Q: The target is an acyl carrier protein from Streptomyces, or possibly one domain of it, with this sequence: MQSVVDLIQLANLRLGTELTAHDAERELAEVPCWDSVHLLRLVGLLEAELGRPVPVAEVLEARTLDEIWTAASGAVSNASASRAASDTAVSGAASDTAVSAAVPA

The starting design is an 88-residue minibinder: NKLLKKKKRKAKRAKRREIFERFQRWPYRKTFLLLLTGRVMRRARAAGNRKIFEKLEKMREKIKNEPTSEEEYMDAFDEIMDLLEELN

This is the structural model for those sequences.
Amino acid sequence: MQSVVDLIQLANLRLGTELTAHDAERELAEVPCWDSVHLLRLVGLLEAELGRPVPVAEVLEARTLDEIWTAASGAVSNASASRAASDTAVSGAASDTAVSAAVPA
Amino acid sequence: NKLLKKKKRKAKRAKRREIFERFQRWPYRKTFLLLLTGRVMRRARAAGNRKIFEKLEKMREKIKNEPTSEEEYMDAFDEIMDLLEELN
């Protein structure tokens, strides 16, 4: 997961939303298909995807998808260094290879 | 001082009410609180804070099993956010 676009794709796939990249800076209160339940479900999806807790209070304060991504990716940076070392040793070879092959295309 | 602290507390609750009412659809307010409670319970378990975990467990059962007024939902949200802040 590299950007707010990836976050939007995850939300569309798992939550059934119809968001686009243009929605990244849109006020979530003005997005008719989006509500606070979607927000909390997205937090759970992000935690599963990133393998670590997401800062719930900061995400709840977010007004746009961009702000959600900023809050989540900040936590990713702090925890990612420690977790990446562990994950690379155990499961990274298969998962990272598959993800890398999919991305460059 | 005490007046400054009261103003900060009032501002915090007002901000939480705005969050709670932002893009909320009332049929989903129970679902929102149940999901939030569960996430904070997970944080309490990871922190080893059994007292907060059990408090949230009771709140979750209350939210699940009762018709609750709009104000009671807001009070629950405010308390859940206080407990999350206490865990940090």

Where do they meet?

A: The binder's first, second and fourth helices surround a hydrophobic patch formed by the target's Val37, Leu40, Val43, Val56, Ala57 and Leu60. At its edges, binder Glu18, Arg25 and Arg42 form salt bridges with target Arg63, Asp35 and Glu47, respectively. Every structure and outcome here is computed, with nothing measured in a lab.

Q: Take a variant with isoleucine 19 to arginine, phenylalanine 23 to tyrosine, glutamine 24 to tryptophan and arginine 39 to tyrosine. Would the complex be more or less stable?

A: Less stable, by prediction, with no reliable placement on the target. Binder Ile19 originally rests against target Leu60 and Glu61, and Gln24 hydrogen-bonds to target Ser36. Adding charge at one and bulk at the other could hurt, but no edit can be singled out.

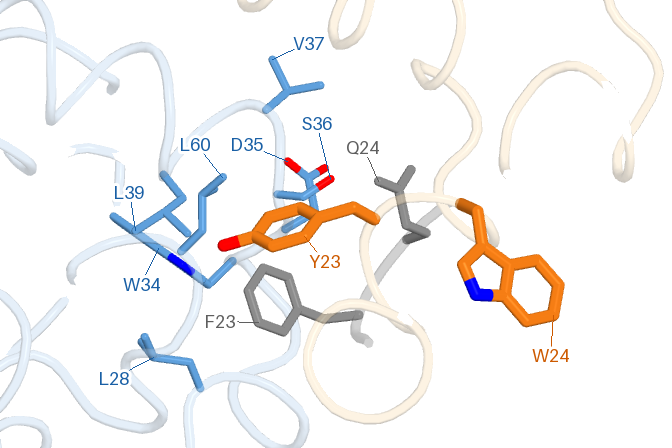
Phenylalanine 23 to tyrosine and glutamine 24 to tryptophan, overlaid on the earlier pose near target Trp34, Ser36 and Leu60, with old side chains gray, new ones orange and target residues blue. Each close-up shows one of several predicted models, with close polar atoms joined by dashes; some don't hold up in repeat predictions, and the text doesn't count them.

Q: Would lysine 15 to tyrosine with arginine 22 to phenylalanine give a stronger or weaker binder?

A: Much weaker in the prediction, and its position becomes uncertain. Binder Lys15 starts beside target Glu61, while Arg22 hydrogen-bonds to the backbone of target Ala62. Uncharged rings may be poor substitutes along this polar edge.

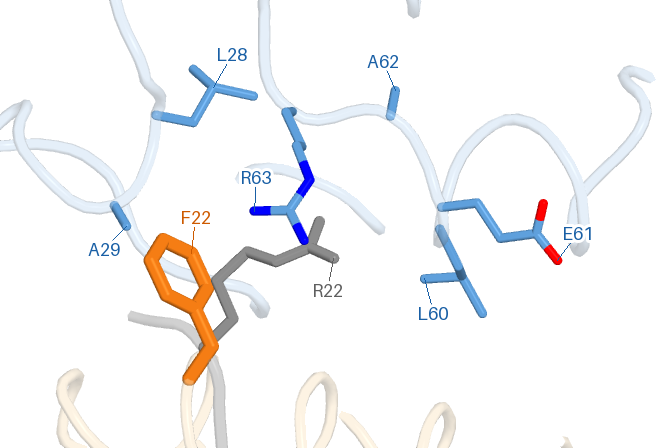
Arginine 22 to phenylalanine, overlaid on the earlier pose near target Ala29, Ala62 and Arg63.

Q: Which way does binding move with arginine 25 to leucine?

A: Sharply downward, as modelled, leaving no trustworthy pose. Leucine cannot make the salt bridge to target Asp35, which suggests that this polar link helps hold the starting design in place.

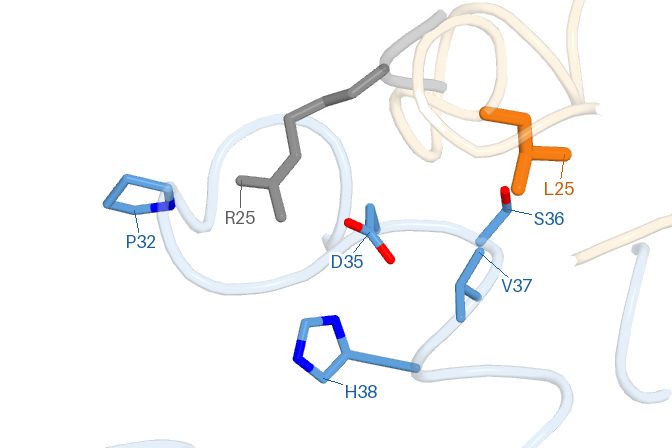
Arginine 25 to leucine, overlaid on the earlier pose near target Asp35 and Ser36.

Q: What happens to stability with lysine 15 to valine, isoleucine 19 to leucine, arginine 25 to tryptophan and phenylalanine 77 to serine?

A: The complex is predicted to be far less stable, with no settled arrangement. The bridge to target Asp35 is again impossible, and serine removes a ring that lay against target Leu60. Either could contribute, as could the other edits.

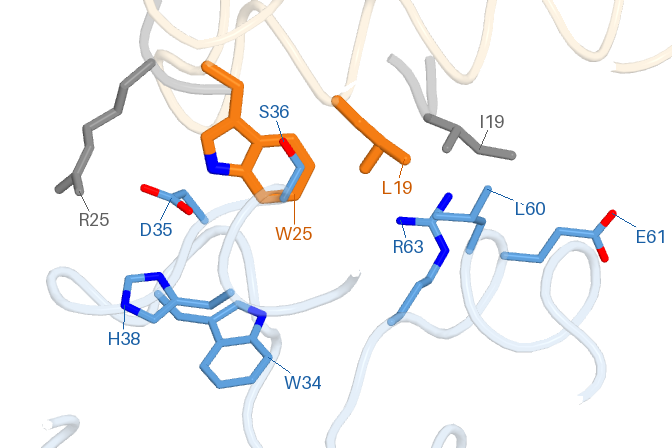
Arginine 25 to tryptophan and isoleucine 19 to leucine, overlaid on the earlier pose near target Asp35, Leu60 and Glu61.

Q: Is the binder stronger or weaker with phenylalanine 23 to histidine and arginine 39 to histidine?

A: Neither; predicted binding is comparable. Binder Phe23 covers target Leu28, Ala29 and Trp34 through Ser36, whereas His23 hydrogen-bonds to target Ser36 and the Leu60 backbone. Binder position 39 swaps target Val43 for Val56. The new contacts may offset the lost ones, and the start remains the working design.

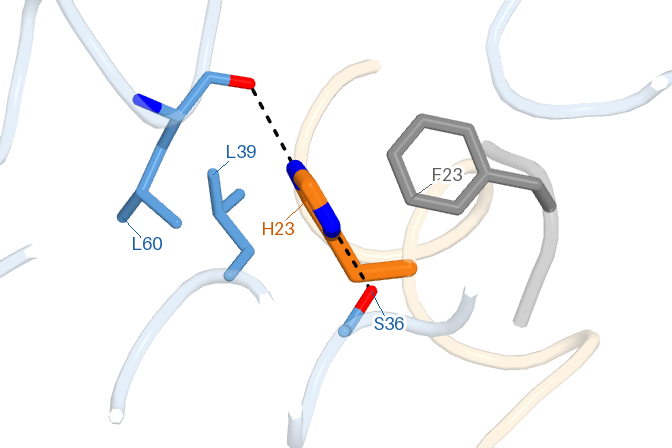
Phenylalanine 23 to histidine near target Ser36, Leu39 and Leu60, with the old binder overlaid on the new pose.

Q: Where does binding go with arginine 22 to valine, phenylalanine 23 to tyrosine, phenylalanine 32 to leucine and phenylalanine 77 to tyrosine?

A: Far downward, in a prediction that cannot place the binder with confidence. Valine lacks the side-chain hydrogen bonding of binder Arg22, and leucine offers less surface than Phe32 to target Ser36, Leu40 and Leu60. Both are plausible costs, though neither is isolated.

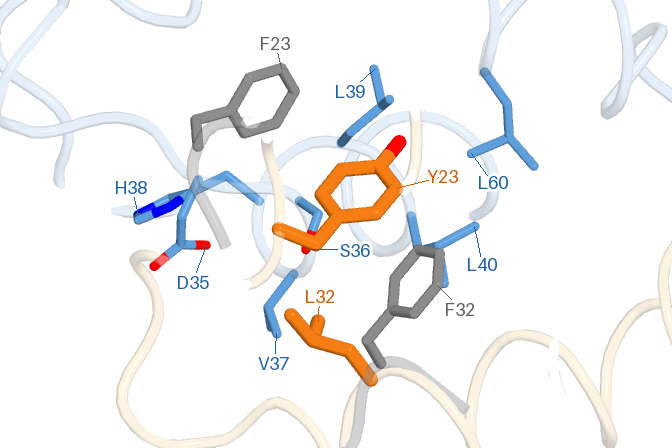
Phenylalanine 23 to tyrosine and phenylalanine 32 to leucine, overlaid on the earlier pose near target Ser36, Leu40 and Leu60.

Q: Would phenylalanine 23 to isoleucine, tryptophan 26 to tyrosine, tyrosine 28 to asparagine and arginine 29 to proline make the complex more or less stable?

A: More stable, by prediction, so this becomes the working design. Binder Ile23 gives up the ring's broad coverage but forms a backbone-to-backbone hydrogen bond with target Ser36. Tyr26 only grazes target Pro32, and Pro29 makes no lasting contact. Asn28 lets go of target Val37, which binder Leu35 now reaches. The turn between the first two helices may fit better, but the credit belongs to the set.

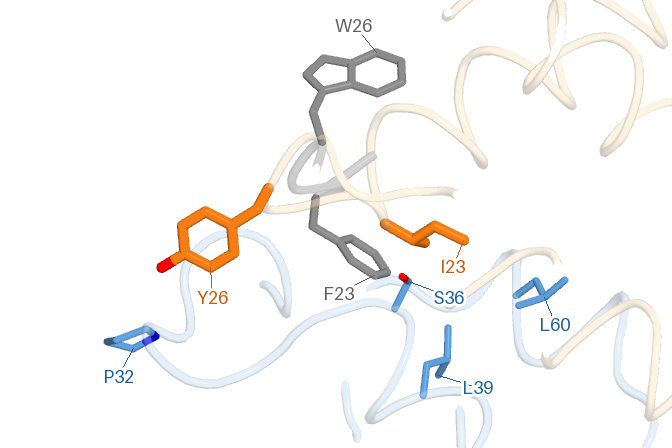
Phenylalanine 23 to isoleucine and tryptophan 26 to tyrosine near target Pro32 and Ser36, with the old binder overlaid on the new pose.

Q: Do arginine 25 to alanine and leucine 36 to alanine strengthen or weaken it?

A: They are predicted to weaken it. In the working design, binder Arg25 hydrogen-bonds to the backbone of target Ala29 and Val31, and Leu36 sits against target Leu40. The alanines only brush target Ser36 and Leu40, and the binder shifts, probably because they are too short to maintain those contacts.

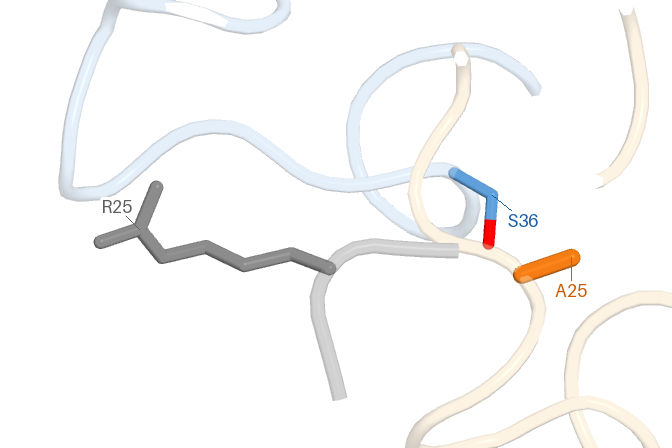
Arginine 25 to alanine near target Ser36, with the old binder overlaid on the new pose.

Q: Which direction does binding take with isoleucine 23 to valine and arginine 43 to lysine?

A: Downward, as computed. Binder Val23 keeps its hold on target Ser36, but Lys43 loses the arginine's salt bridge to target Glu47 and its hydrogen bond to the Val54 backbone. That points tentatively to position 43: lysine keeps the charge, but has less reach and fewer hydrogen-bond donors.

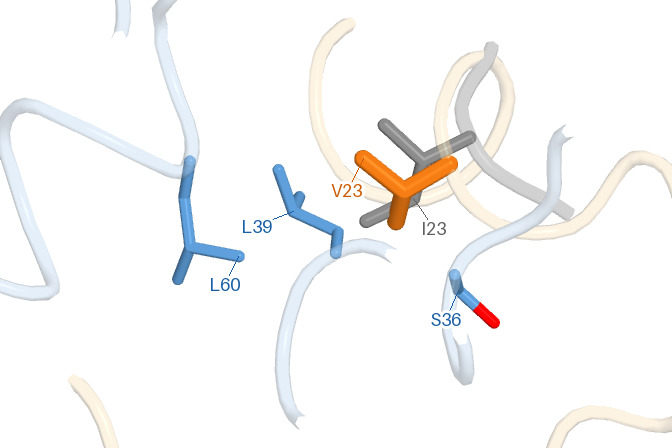
Isoleucine 23 to valine near target Ser36, Leu39 and Leu60, with the old binder overlaid on the new pose.

Q: With glutamine 24 to tryptophan alone, is the complex more or less stable?

A: Less stable in the model. The hydrogen bond to target Ser36 disappears, and the tryptophan finds no steady partner. The binder shifts, bringing its Tyr26 against target Trp34 while its Arg25 loses the bonds to the target backbone. The added bulk seems to bring nothing here.

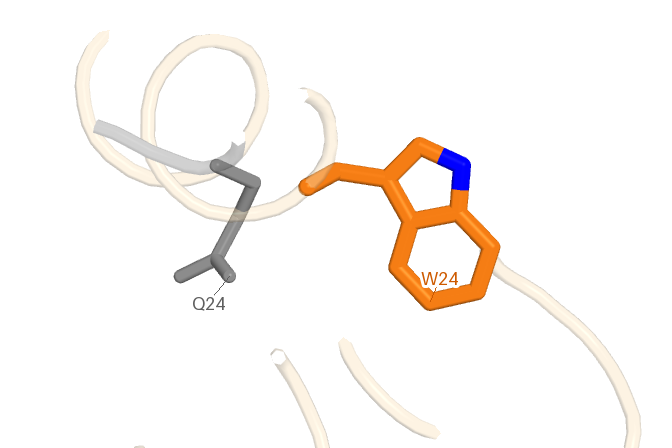
Glutamine 24 to tryptophan, with the old binder overlaid on the new pose and no target residue near enough to draw.

Q: Would glutamate 18 to tryptophan give a stronger or weaker binder?

A: Weaker, by prediction. The ring lies against target Arg63, but the salt bridge is gone, and binder Arg22 and Arg25 lose bonds to the backbone of target Glu61 and Val31, respectively. Charge pairing apparently suits Arg63 better.

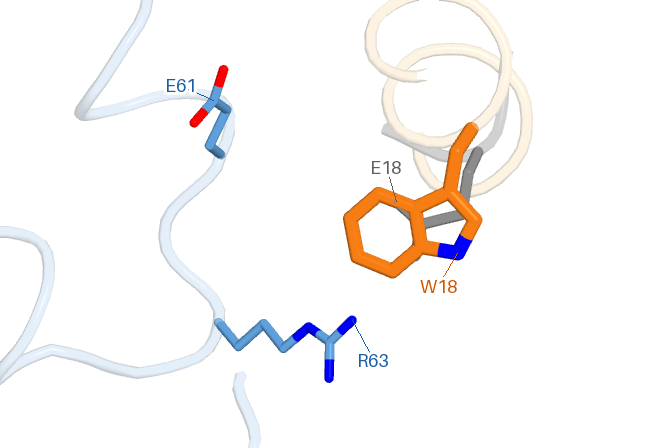
Glutamate 18 to tryptophan beside target Glu61 and Arg63.

Q: How does binding move with phenylalanine 77 to tyrosine alone?

A: Upward in the prediction, and the edit joins the working design. Both rings rest on target Leu60, and elsewhere binder Arg25 gains a hydrogen bond to the backbone of target Trp34. The hydroxyl shows no target partner, so the contacts do not fully explain the gain. This edit also appeared in a group that fared much worse, which shows how little a group says about each member.

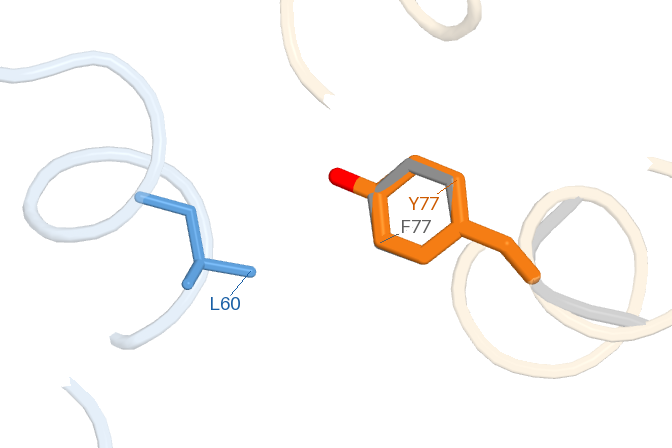
Phenylalanine 77 to tyrosine beside target Leu60, with the old binder overlaid on the new pose.

Q: Would threonine 31 to phenylalanine leave the complex more or less stable?

A: About equally stable, as modelled, so threonine stays. Either side chain touches target Val37, and the larger one picks up no further partner.

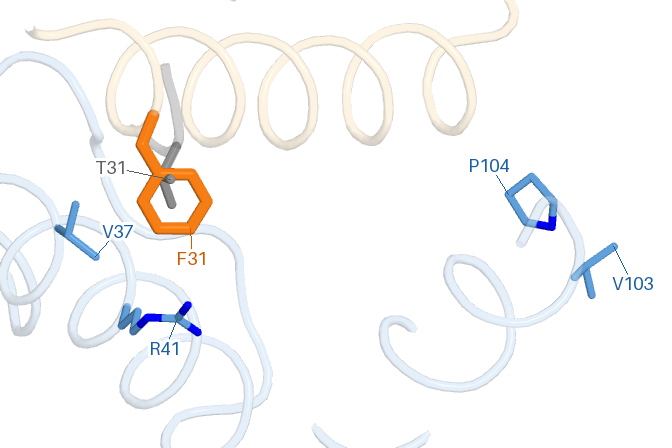
Threonine 31 to phenylalanine near target Val37 and Arg41.

Q: Is the binder stronger or weaker with glutamate 18 to lysine and arginine 50 to alanine?

A: It is predicted to be weaker. Lysine replaces the partner of target Arg63 with a like charge and loses contact, while binder Arg25 drops its bond to target Trp34. Binder position 50 has no steady target contact either way, so the broken salt bridge is the likelier cause.

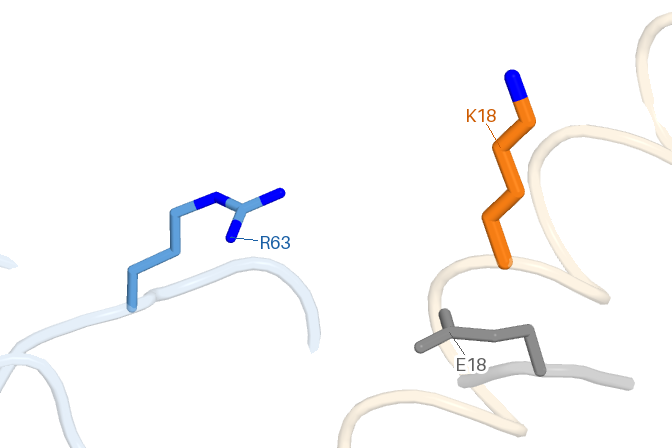
Glutamate 18 to lysine near target Arg63.

Q: Which way does binding go with lysine 12 to arginine and arginine 39 to phenylalanine?

A: Downward, as computed. Binder position 12 stays clear of the target. In the working design, Arg39 touches target Val43 and forms a salt bridge with Glu47. Phenylalanine touches both and adds target Val56, but cannot pair charges, and binder Arg25 loses its bond to target Ala29. The lost bridge may matter, though histidine was tolerated in a pair of edits to the start, where Arg39 had no such bridge.

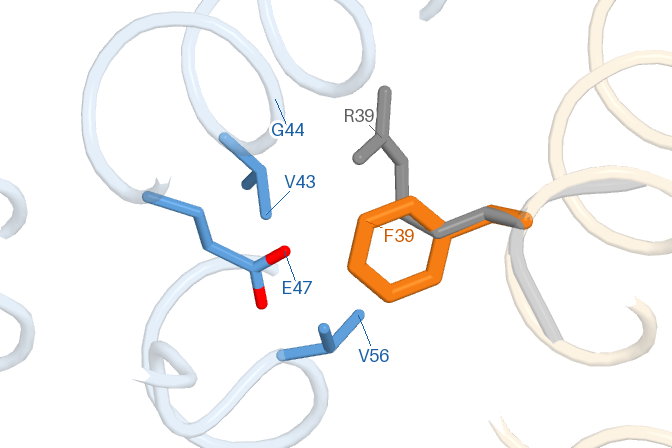
Arginine 39 to phenylalanine near target Val43, Glu47 and Val56, with the old binder overlaid on the new pose.

Q: What do arginine 22 to serine and arginine 43 to isoleucine do to stability?

A: The modelled complex is far less stable. Binder Arg22 bonds to the backbone of target Glu61 and Ala62, and Arg43 engages target Glu47 and Val54. Neither replacement keeps a steady contact, and binder Leu84 leaves target Val56. Long hydrogen-bond donors seem useful on these flanks, even with Arg22 near the like charge of target Arg63.

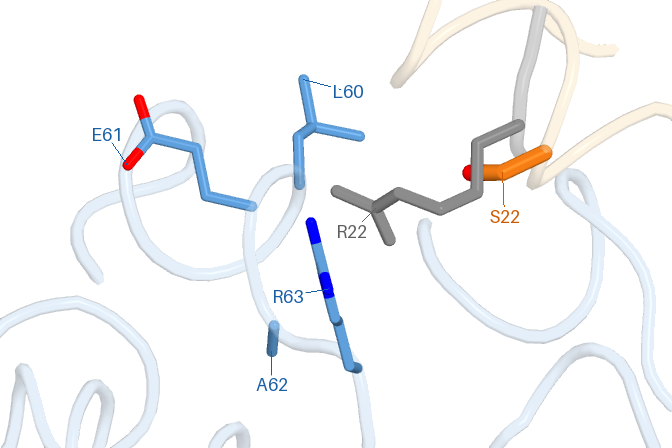
Arginine 22 to serine near target Glu61, Ala62 and Arg63.

Q: Would lysine 10 to alanine with proline 27 to glycine give a stronger or weaker binder?

A: Much stronger, by prediction, and this becomes the working design. Binder position 10 has no steady target contact before or after, and Gly27 only skims target Asp35 and Ser36. The main changes are nearby: binder Ile23 moves from target Ser36 to the hydrophobic Leu39 and Leu60, and Tyr26 reaches target Leu28, although Arg22 loses its bond to target Ala62. Glycine's flexibility may let the turn settle differently, but the two edits are not separated.

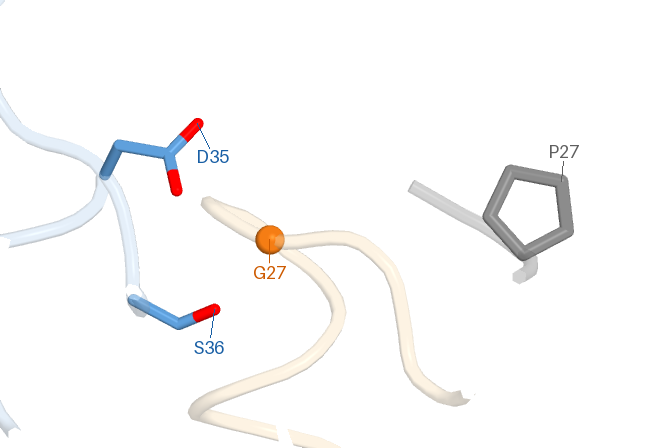
Proline 27 to glycine near target Asp35 and Ser36, with the old binder overlaid on the new pose.

Q: Which direction does binding move with phenylalanine 32 to arginine?

A: Steeply downward, as predicted. The ring lies against target Ser36, Leu40 and Leu60. Arginine gains a salt bridge to target Asp35 and a hydrogen bond to Ser36, but leaves Leu60. Binder Ile23 also loses target Leu39 and Leu60, and Tyr26 loses target Leu28. The polar gains apparently cannot repay the disrupted hydrophobic packing.

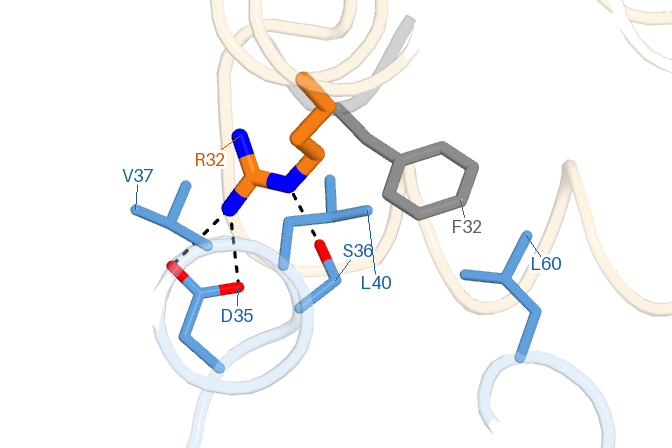
Phenylalanine 32 to arginine among target Asp35, Ser36, Leu40 and Leu60.

Q: With phenylalanine 32 to histidine and leucine 35 to isoleucine, is the complex more or less stable?

A: Far less stable in the prediction, with no dependable pose. Histidine brings a smaller, polar ring to the hydrophobic patch, while isoleucine changes the shape of the side chain meeting target Val37 and Leu40. Either could disturb the fit.

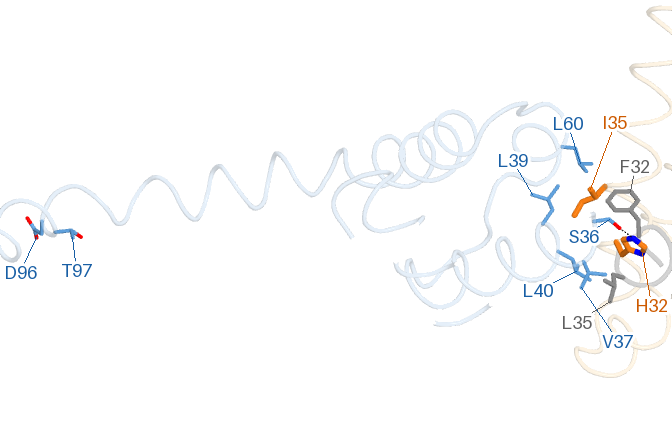
Phenylalanine 32 to histidine and leucine 35 to isoleucine near target Val37, Leu40 and Leu60.

Q: Which design is best overall?

A: The working design, whose sequence is: NKLLKKKKRAAKRAKRREIFERIQRYGNPKTFLLLLTGRVMRRARAAGNRKIFEKLEKMREKIKNEPTSEEEYMDAYDEIMDLLEELN

It carries lysine 10 to alanine, phenylalanine 23 to isoleucine, tryptophan 26 to tyrosine, proline 27 to glycine, tyrosine 28 to asparagine, arginine 29 to proline and phenylalanine 77 to tyrosine. Its interface is modelled with confidence, and its predicted binding is far better than the start's. Binder Tyr26 now covers the surface that Phe23 originally did: target Leu28, Ala29 and Trp34 through Ser36.

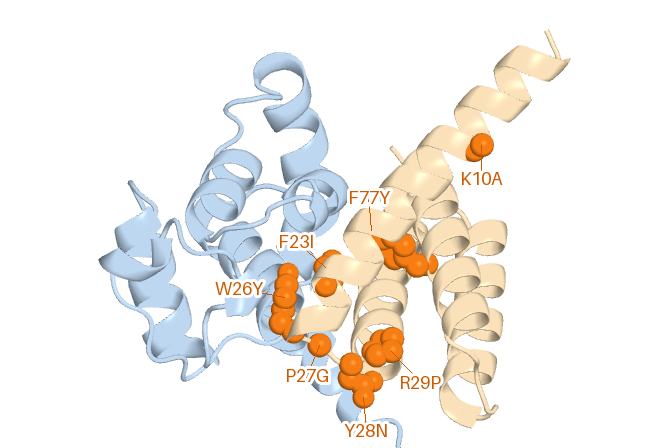
The whole final complex, with the target pale blue, the binder pale orange and side chains that differ from the start as orange spheres.

Q: What does this target want from a binder?

A: The predictions favor a hydrophobic center over target Val37, Leu39, Leu40, Val56, Ala57 and Leu60. Binder Phe32 has the clearest support there, surrounded by Ile19, Ile23, Leu35, Leu36, Met81 and Leu84, with tyrosine preferred to phenylalanine at 77. They also favor the reworked turn containing Gly27, with Tyr26 lying across the target's Trp34 and Asp35 loop.

At the rim, they favor an acid at binder position 18 for target Arg63, and arginines at 22 for the target backbone near Glu61 and at 39 and 43 for target Glu47, though those arginines were only changed alongside other residues. Every variant replacing binder Arg25 is predicted to bind worse, even though its partners vary between designs.

They argue against polar or charged side chains at binder position 32, tryptophan at 24, and trading the rim's salt bridges and hydrogen bonds for hydrophobic bulk.